# Shaping a minibinder for a DUF1877 family protein

The target was a DUF1877 family protein from Actinomycetes.

Target sequence: MSMWLTLAKVEPSVPAAVRERPELIGTLFVDPADEPDRIDPADRPDAEQAAALPGEFRPRADSYGLDYRLLAAVAESRARAEEDTADWEAAYPWLARATGHGCDVVDEYEFCYGPAFVLGPDEVRRVAEGLVAEGWSRDGRAARWDGEREDHELEDLGPFFAAAAAEGRAVIGGVD

Starting binder: SLELTPRSRRFFEALLAKVARLDMSQRPHRRAVMRSYNRRRPHFAGKEEAREVYRRLVAAIEAA

Folding the sequences together gives this model.
């Protein structure tokens, strides 16, 4: 079974709202086109929960995901080649933070593989800059990444954070 | 291992029924199960029981 990193860029007031009502995090990761018809109606996000989040959230435009195990394998391979270490989290601290390492969490909301994590707007900006510097964006330095089609989705991690930073947003994420 | 209260066991059994009815290879299905868990989380008998239910639920998801 795959592990999937999922991220949502949200209005900066959303982290405080979800700390007060952790169940609201579930509404950030619903795309009606992807939801199975067999879900019990009681378990679907309802209009009250969606309205309780500050601002607008657009699931297709405001979320991003990728295969976490592919990310980790690529990062480890690059750390071995470029940094002479298997410890990619130490070699690429901003990539690690983009995946929730060292971030504040909302313990009361669990994704399949751990609690929800939160990056505030200032942290999002620093991660966006760090991902560029580490070469995890399409605008990264030459020869930082030369992957296959699935690696194309990893190329979009930097742009996702750059957009969130330009919009002054926070990020909430988890591993499905 | 921690014994679940009768109410918490009923909640956990309902979660397992969702795992069995849905397709755990599909991310939206796993998200739906976890939303259901998270809505029920305040109703478990404390943080230790909630964590035990979570651990068992994830094991069931991975086994499906």
């Amino acid at each position: 079974m795959s592990m999937w990193l999922t991220l949502a860029k949200v209005e900066p007031s959303v982290p405080a709202a979800v700390r007060e009502r952790p169940e609201l995090i579930g509404t950030l990761f619903v795309d009606p086109a992807d939801e199975p018809d067999r879900i019990d109606p009681a378990d679907r996000p309802d209009a009250e929960q969606a309205a309780a989040l500050p601002g607008e959230f657009r699931p297709r435009a405001d979320s991003y995901g990728l295969d976490y195990r592919l990310l980790a394998a690529v990062a480890e391979s690059r750390a071995r080649a470029e940094e002479d270490t298997a410890d990619w989290e130490a070699a690429y601290p901003w990539l690690a933070r983009a995946t929730g390492h060292g971030c504040d969490v909302v313990d009361e909301y669990e994704f399949c593989y751990g609690p929800a994590f939160v990056l505030g707007p200032d942290e999002v900006r620093r991660v966006a800059e760090g991902l560029v510097a580490e070469g995890w964006s399409r605008d990264g330095r030459a020869a930082r990444w030369d992957g296959e089609r699935e690696d194309h989705e990893l190329e979009d991690l930097g742009p996702f954070f750059a957009a969130a930073a330009a919009e002054g947003r926070a990020v909430i994420g988890g591993v499905d | 291992s921690l014994e679940l209260t009768p109410r918490s066991r009923r909640f956990f059994e309902a979660l397992l029924a969702k795992v069995a009815r849905l397709d755990m290879s599909q991310r939206p299905h796993r998200r739906a199960v976890m939303r259901s868990y998270n809505r029920r989380r305040p109703h478990f008998a404390g943080k230790e029981e909630a964590r035990e239910v979570y651990r068992r639920l994830v094991a069931a998801i991975e086994a499906a």

All structures and effects on binding described here are computed predictions, presumably reasonable but never measured.

## The binder's second and third helices

Under Arg27→Thr + Arg30→Trp + Val58→Tyr, the first trial, predicted binding was far worse than for the starting design. The original residues had rested against target Trp4, Met1 and Cys112, respectively. Two new aromatic rings may have crowded this patch, but the variant could not be placed reliably.

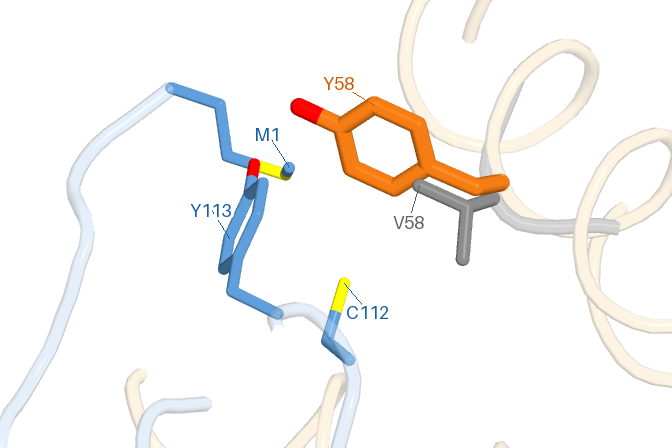
Val58→Tyr overlaid on the earlier pose, with the old side chain gray, the new one orange, and target Met1, Cys112 and Tyr113 blue. Only one of the repeated predictions is pictured each time, with dashes for its possible hydrogen bonds; some don't hold up in repeat predictions, and the text doesn't count them.

For the Ser36→Leu + Asn38→Arg + Tyr54→His variant, modelled binding deteriorated sharply. Binder Ser36 had only grazed the target, whereas Asn38 and Tyr54 had hydrogen-bonded to the backbone of the target's Glu110–Gly114 loop. No dependable structure emerged to show what became of those bonds.

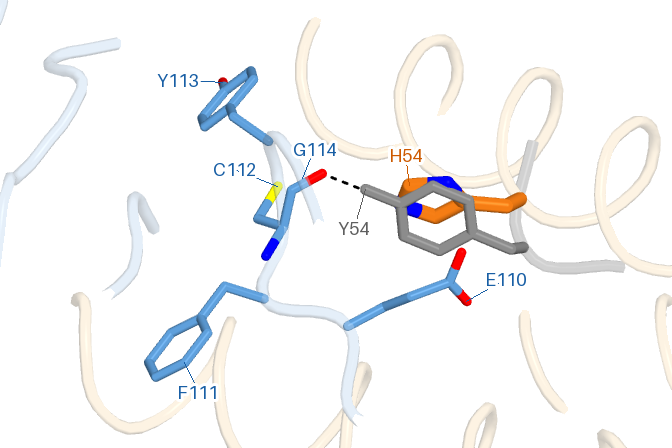
Tyr54→His beside target Glu110 through Gly114.

Asn38→Arg + Glu62→Met was also predicted to bind far worse, with no clear docking position. Arginine may be too long to reproduce asparagine's bond to the target's Glu110 backbone, and methionine cannot replace glutamate's hydrogen bond to target Tyr113.

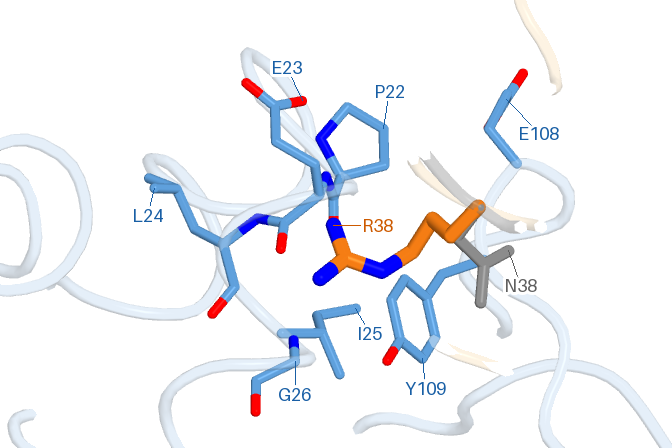
Asn38→Arg overlaid on the earlier pose, near target Pro22 through Gly26, Glu108 and Tyr109.

With Ala32→Arg + Arg41→Lys + Glu62→Leu in place, expected binding was weaker than for the working design, still the starting sequence. Binder Ala32 had brushed target Ile39, and Arg41 had leaned on target Glu108. Leucine removed the group that bonded to target Tyr113, though an uncertain pose left the cause open.

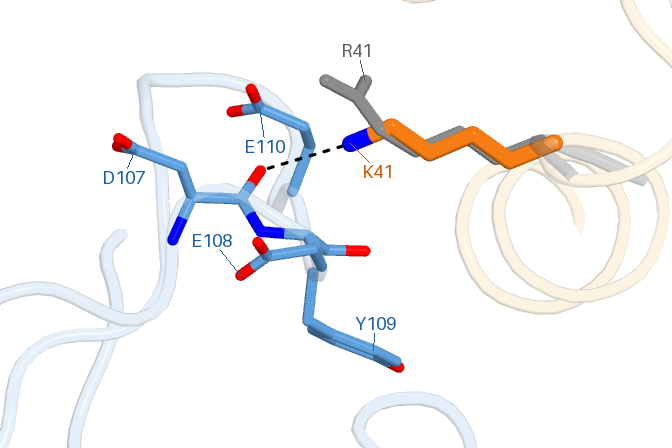
Arg41→Lys beside target Asp107 through Glu110.

Under Ser36→Gln + Tyr54→His, predicted binding was better, and this became the working design. Gln36, like serine, barely reached target Asp43. His54 stayed against target Glu110 and kept the backbone bond to Phe111, giving up those to Cys112 and Gly114. Elsewhere, binder Arg39 gained a salt bridge to target Asp46, which may have helped. Since histidine was acceptable here, the second trial's setback more likely involved Leu36 or Arg38 of the binder.

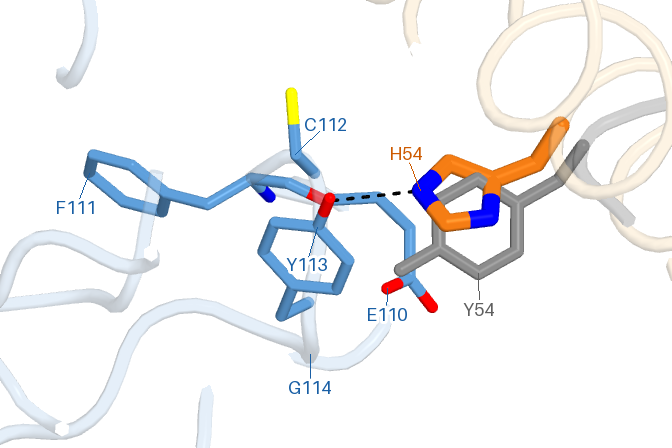
Tyr54→His with target Glu110, Phe111, Cys112, Tyr113 and Gly114.

## Around the target's strands and acidic patch

For the Arg31→Ile + Arg41→Lys variant, computed binding fell steeply, and no trustworthy pose remained. Arg31 had formed a salt bridge with target Asp176 and a hydrogen bond with Thr6, while Arg41 had paired with target Glu110. Isoleucine offers no polar group, and lysine keeps the charge with less reach.

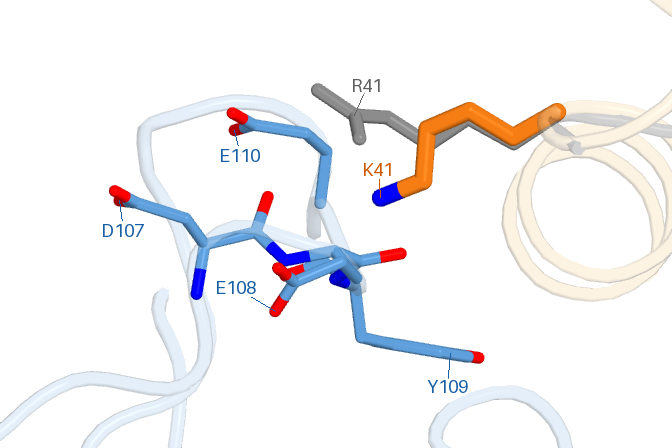
Arg41→Lys overlaid on the earlier pose, near target Asp107 through Glu110.

Ala14→Glu + Arg27→Gln + Ala32→Glu gave a better predicted binder, and all three mutations were carried forward. Gln27 kept the contact with target Trp4 and added hydrogen bonds to Thr6 and Asp176, a plausible benefit of its shorter amide side chain. Glu32 lay against target Ile39, despite the like charge of nearby Asp43, and Glu14 made no lasting contact. Binder Arg30, Arg31 and Arg35 gained bonds to the target backbone, although the salt bridges to target Asp176 and Asp46 disappeared.

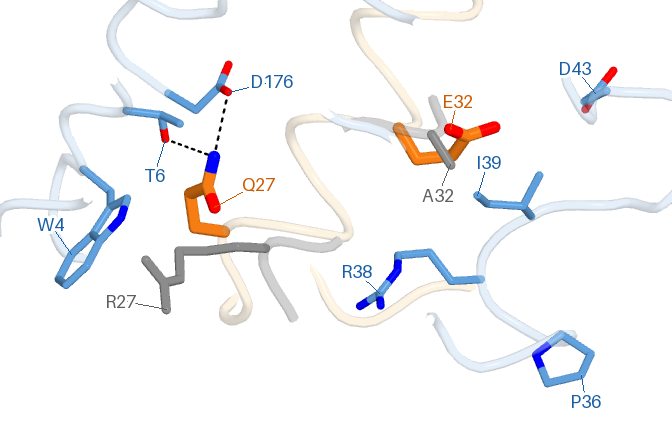
Arg27→Gln and Ala32→Glu with target Trp4, Thr6, Ile39, Asp43 and Asp176.

With His29→Asp + Glu32→Phe + Arg41→Tyr in place, modelled binding was weaker than for the working design. Asp29 lost histidine's contact with target Arg38, Phe32 lay against the charged target Asp43, and Tyr41 stayed on target Glu108. Salt bridges from binder Lys18 and Arg21 to target Asp40 also vanished, perhaps outweighing any relief from charge repulsion at position 32.

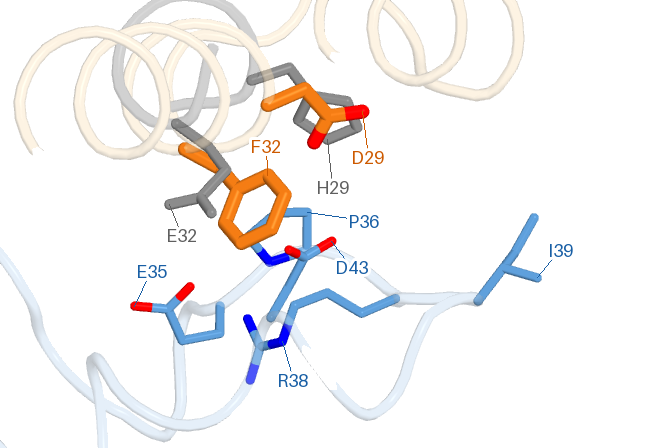
Glu32→Phe and His29→Asp near target Pro36, Arg38, Ile39 and Asp43.

Under Gln27→Leu + Arg35→Phe + Ile61→Leu, predicted binding was much worse, and the binder shifted. Leu27 still touched target Trp4, and Phe35 still met target Gly26 and Val30, but both positions lost their hydrogen bonds. Leu61 only skimmed target Met1 and Cys112. Nonpolar contact alone seemed a poor substitute.

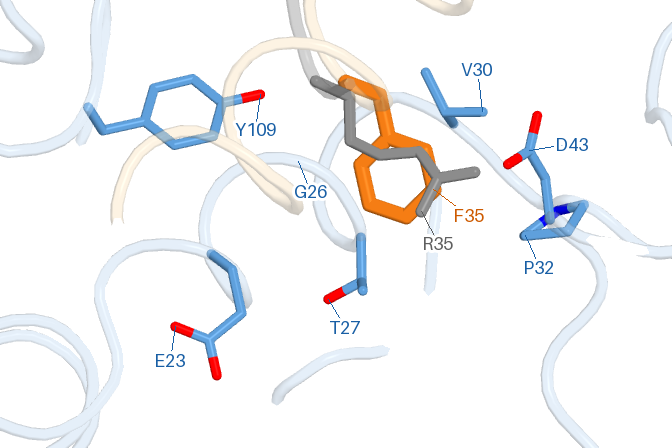
Arg35→Phe near target Gly26, Val30, Asp43 and Tyr109.

## The target's Phe111 loop and its surroundings

For the Leu22→Trp + Met24→Trp + His54→Leu variant, expected binding deteriorated greatly, without a settled pose. Leucine lacks the ring nitrogens that let histidine bond to the target's Phe111 backbone. The tryptophans also added bulk to a binder loop that had met target Arg38 and grazed Met1, so either change could have mattered.

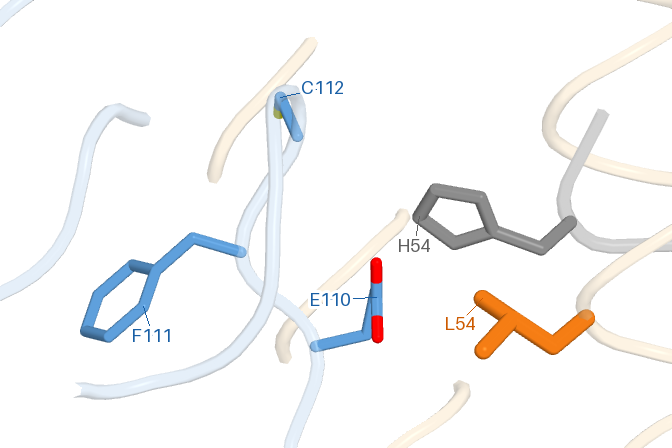
His54→Leu beside target Glu110, Phe111 and Cys112.

Met34→Tyr + Ile61→Val came out as a far poorer binder in the prediction. Flexible Met34 had fitted against target Phe111 and Cys112, whereas tyrosine met Glu110 and Cys112. The shorter Val61 lost hold of target Met1. The binder moved, breaking its salt bridges from Lys18 and Arg21, which suggests that local changes in shape disturbed the wider interface.

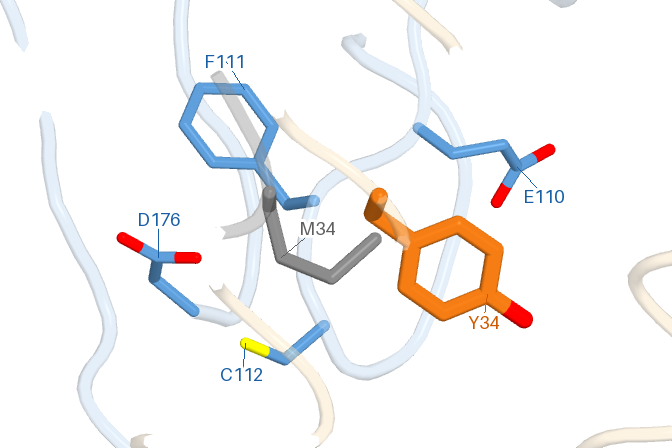
Met34→Tyr with target Glu110, Phe111, Cys112 and Asp176.

With Glu32→Lys + Asn38→Val + Ile61→Leu in place, computed binding was far weaker than for the working design. Lysine might seem a natural partner for target Asp43, but valine's side chain cannot make asparagine's bond to the target's Glu110 backbone. The structure was too uncertain to separate these effects from the change beside target Met1.

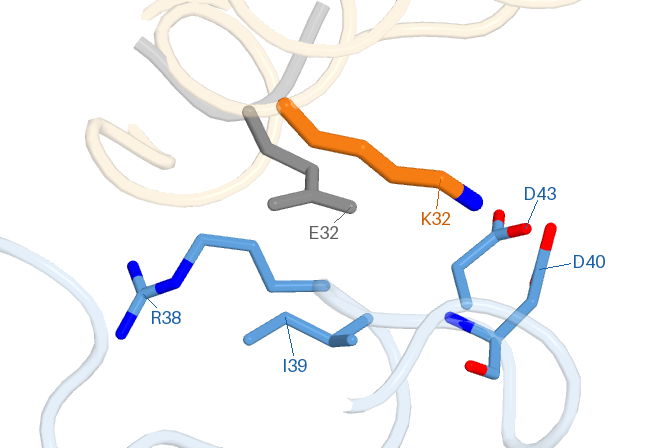
Glu32→Lys overlaid on the earlier pose, near target Arg38, Ile39, Asp40 and Asp43.

## Along the binder's central helix

Under Gln27→Arg + Gln36→Ala, predicted binding was far worse. The restored arginine still lay on target Trp4 but lacked glutamine's bonds to Thr6 and Asp176. Alanine scarcely reached target Asp43, against which Gln36 had by now settled. Binder Arg31 regained its salt bridge to target Asp176, apparently too little compensation.

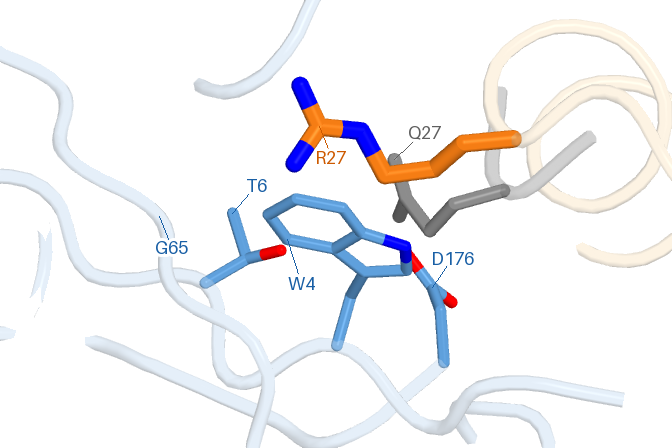
Gln27→Arg near target Trp4, Thr6, Gly65 and Asp176.

For the Glu32→Ala + His54→Tyr variant, modelled binding declined. Tyrosine recovered its backbone bonds to target Cys112 and Gly114, but alanine only brushed target Ile39. Binder Gln27, His29 and Gln36 lost their links to target Thr6, Arg38 and Asp43, respectively. Extra bonds at one spot did not ensure a better interface overall.

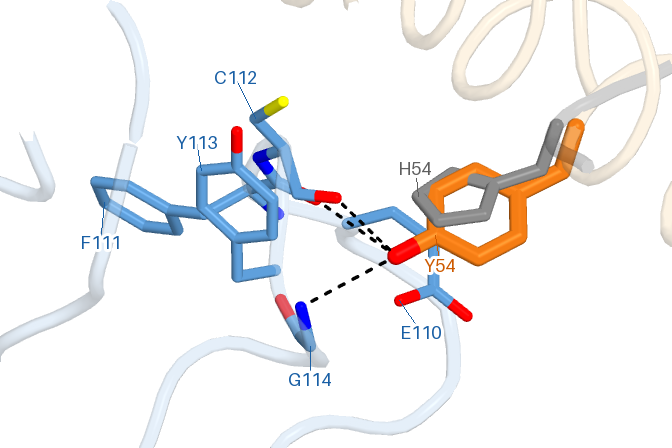
His54→Tyr beside target Glu110 through Gly114.

His29→Ser + Glu32→Ala was likewise a worse predicted binder. The smaller side chains gave up the packing against target Arg38 and Ile39. As in the previous trial, binder Gln27 lost its bond to target Thr6 and Gln36 slipped off target Asp43, hinting that Glu32 helped seat the helix despite its charge.

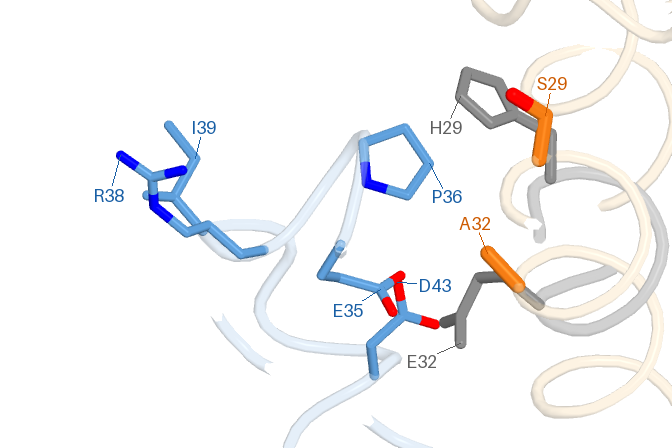
Glu32→Ala and His29→Ser near target Glu35, Pro36, Arg38, Ile39 and Asp43.

With Met34→Phe + Gln36→Leu + Asn38→Arg in place, expected binding was much weaker than for the working design, and no reliable pose was found. The mutations replaced a flexible chain beside target Phe111 with a ring, and removed the amides facing target Asp43 and Glu110. Every replacement of binder Asn38 had fared very poorly, though none was tested alone.

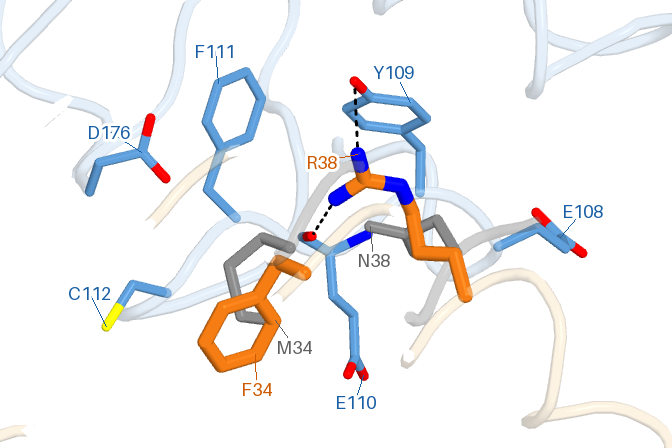
Asn38→Arg and Met34→Phe with target Glu108 through Cys112 and Asp176.

Under Arg21→Gly + Arg35→Tyr, predicted binding was worse. Glycine erased a salt bridge to target Asp40 and may have loosened the binder's first helix, where Lys18 also lost that partner. Tyr35 kept contact with target Gly26 and Val30 and added Pro45, but lacked arginine's bond to the Asp43 backbone.

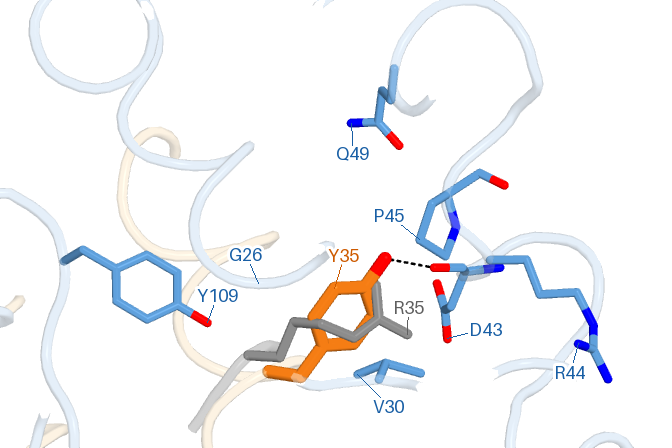
Arg35→Tyr near target Gly26, Val30, Asp43 and Pro45.

## The whole interface

The best design carried Ala14→Glu + Arg27→Gln + Ala32→Glu + Ser36→Gln + Tyr54→His. It had a confidently modelled interface and was predicted to bind far better than the start.

Final binder: SLELTPRSRRFFEELLAKVARLDMSQQPHRREVMRQYNRRRPHFAGKEEAREVHRRLVAAIEAA

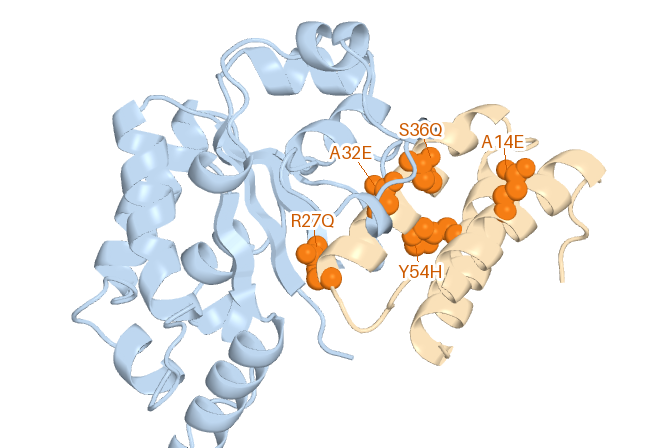
The final complex, with the target pale blue, the binder pale orange and the side chains changed from the start as orange spheres.

Because mutations always came in groups, the preferences at single positions are inferences. The predictions favored a central binder helix rich in hydrogen bonds: glutamine at 27 for target Thr6 and Asp176, asparagine at 38 for the target's Glu110 backbone, and arginines at 30, 31 and 35 for other backbone groups. Binder His54 and Glu62 extended that polar network to target Phe111 and Tyr113, while flexible Met34 and branched Ile61 supplied nonpolar packing.

Facing target Arg38 through Asp43, the favored binder had positive charges at 18, 21 and 39, along with side chains long enough to make contact at 29, 32 and 36, here histidine, glutamate and glutamine. The predictions disfavored combinations that trimmed those side chains, put bulky aromatic rings at 30, 34 or 35, or traded hydrogen-bonding groups for purely hydrophobic ones.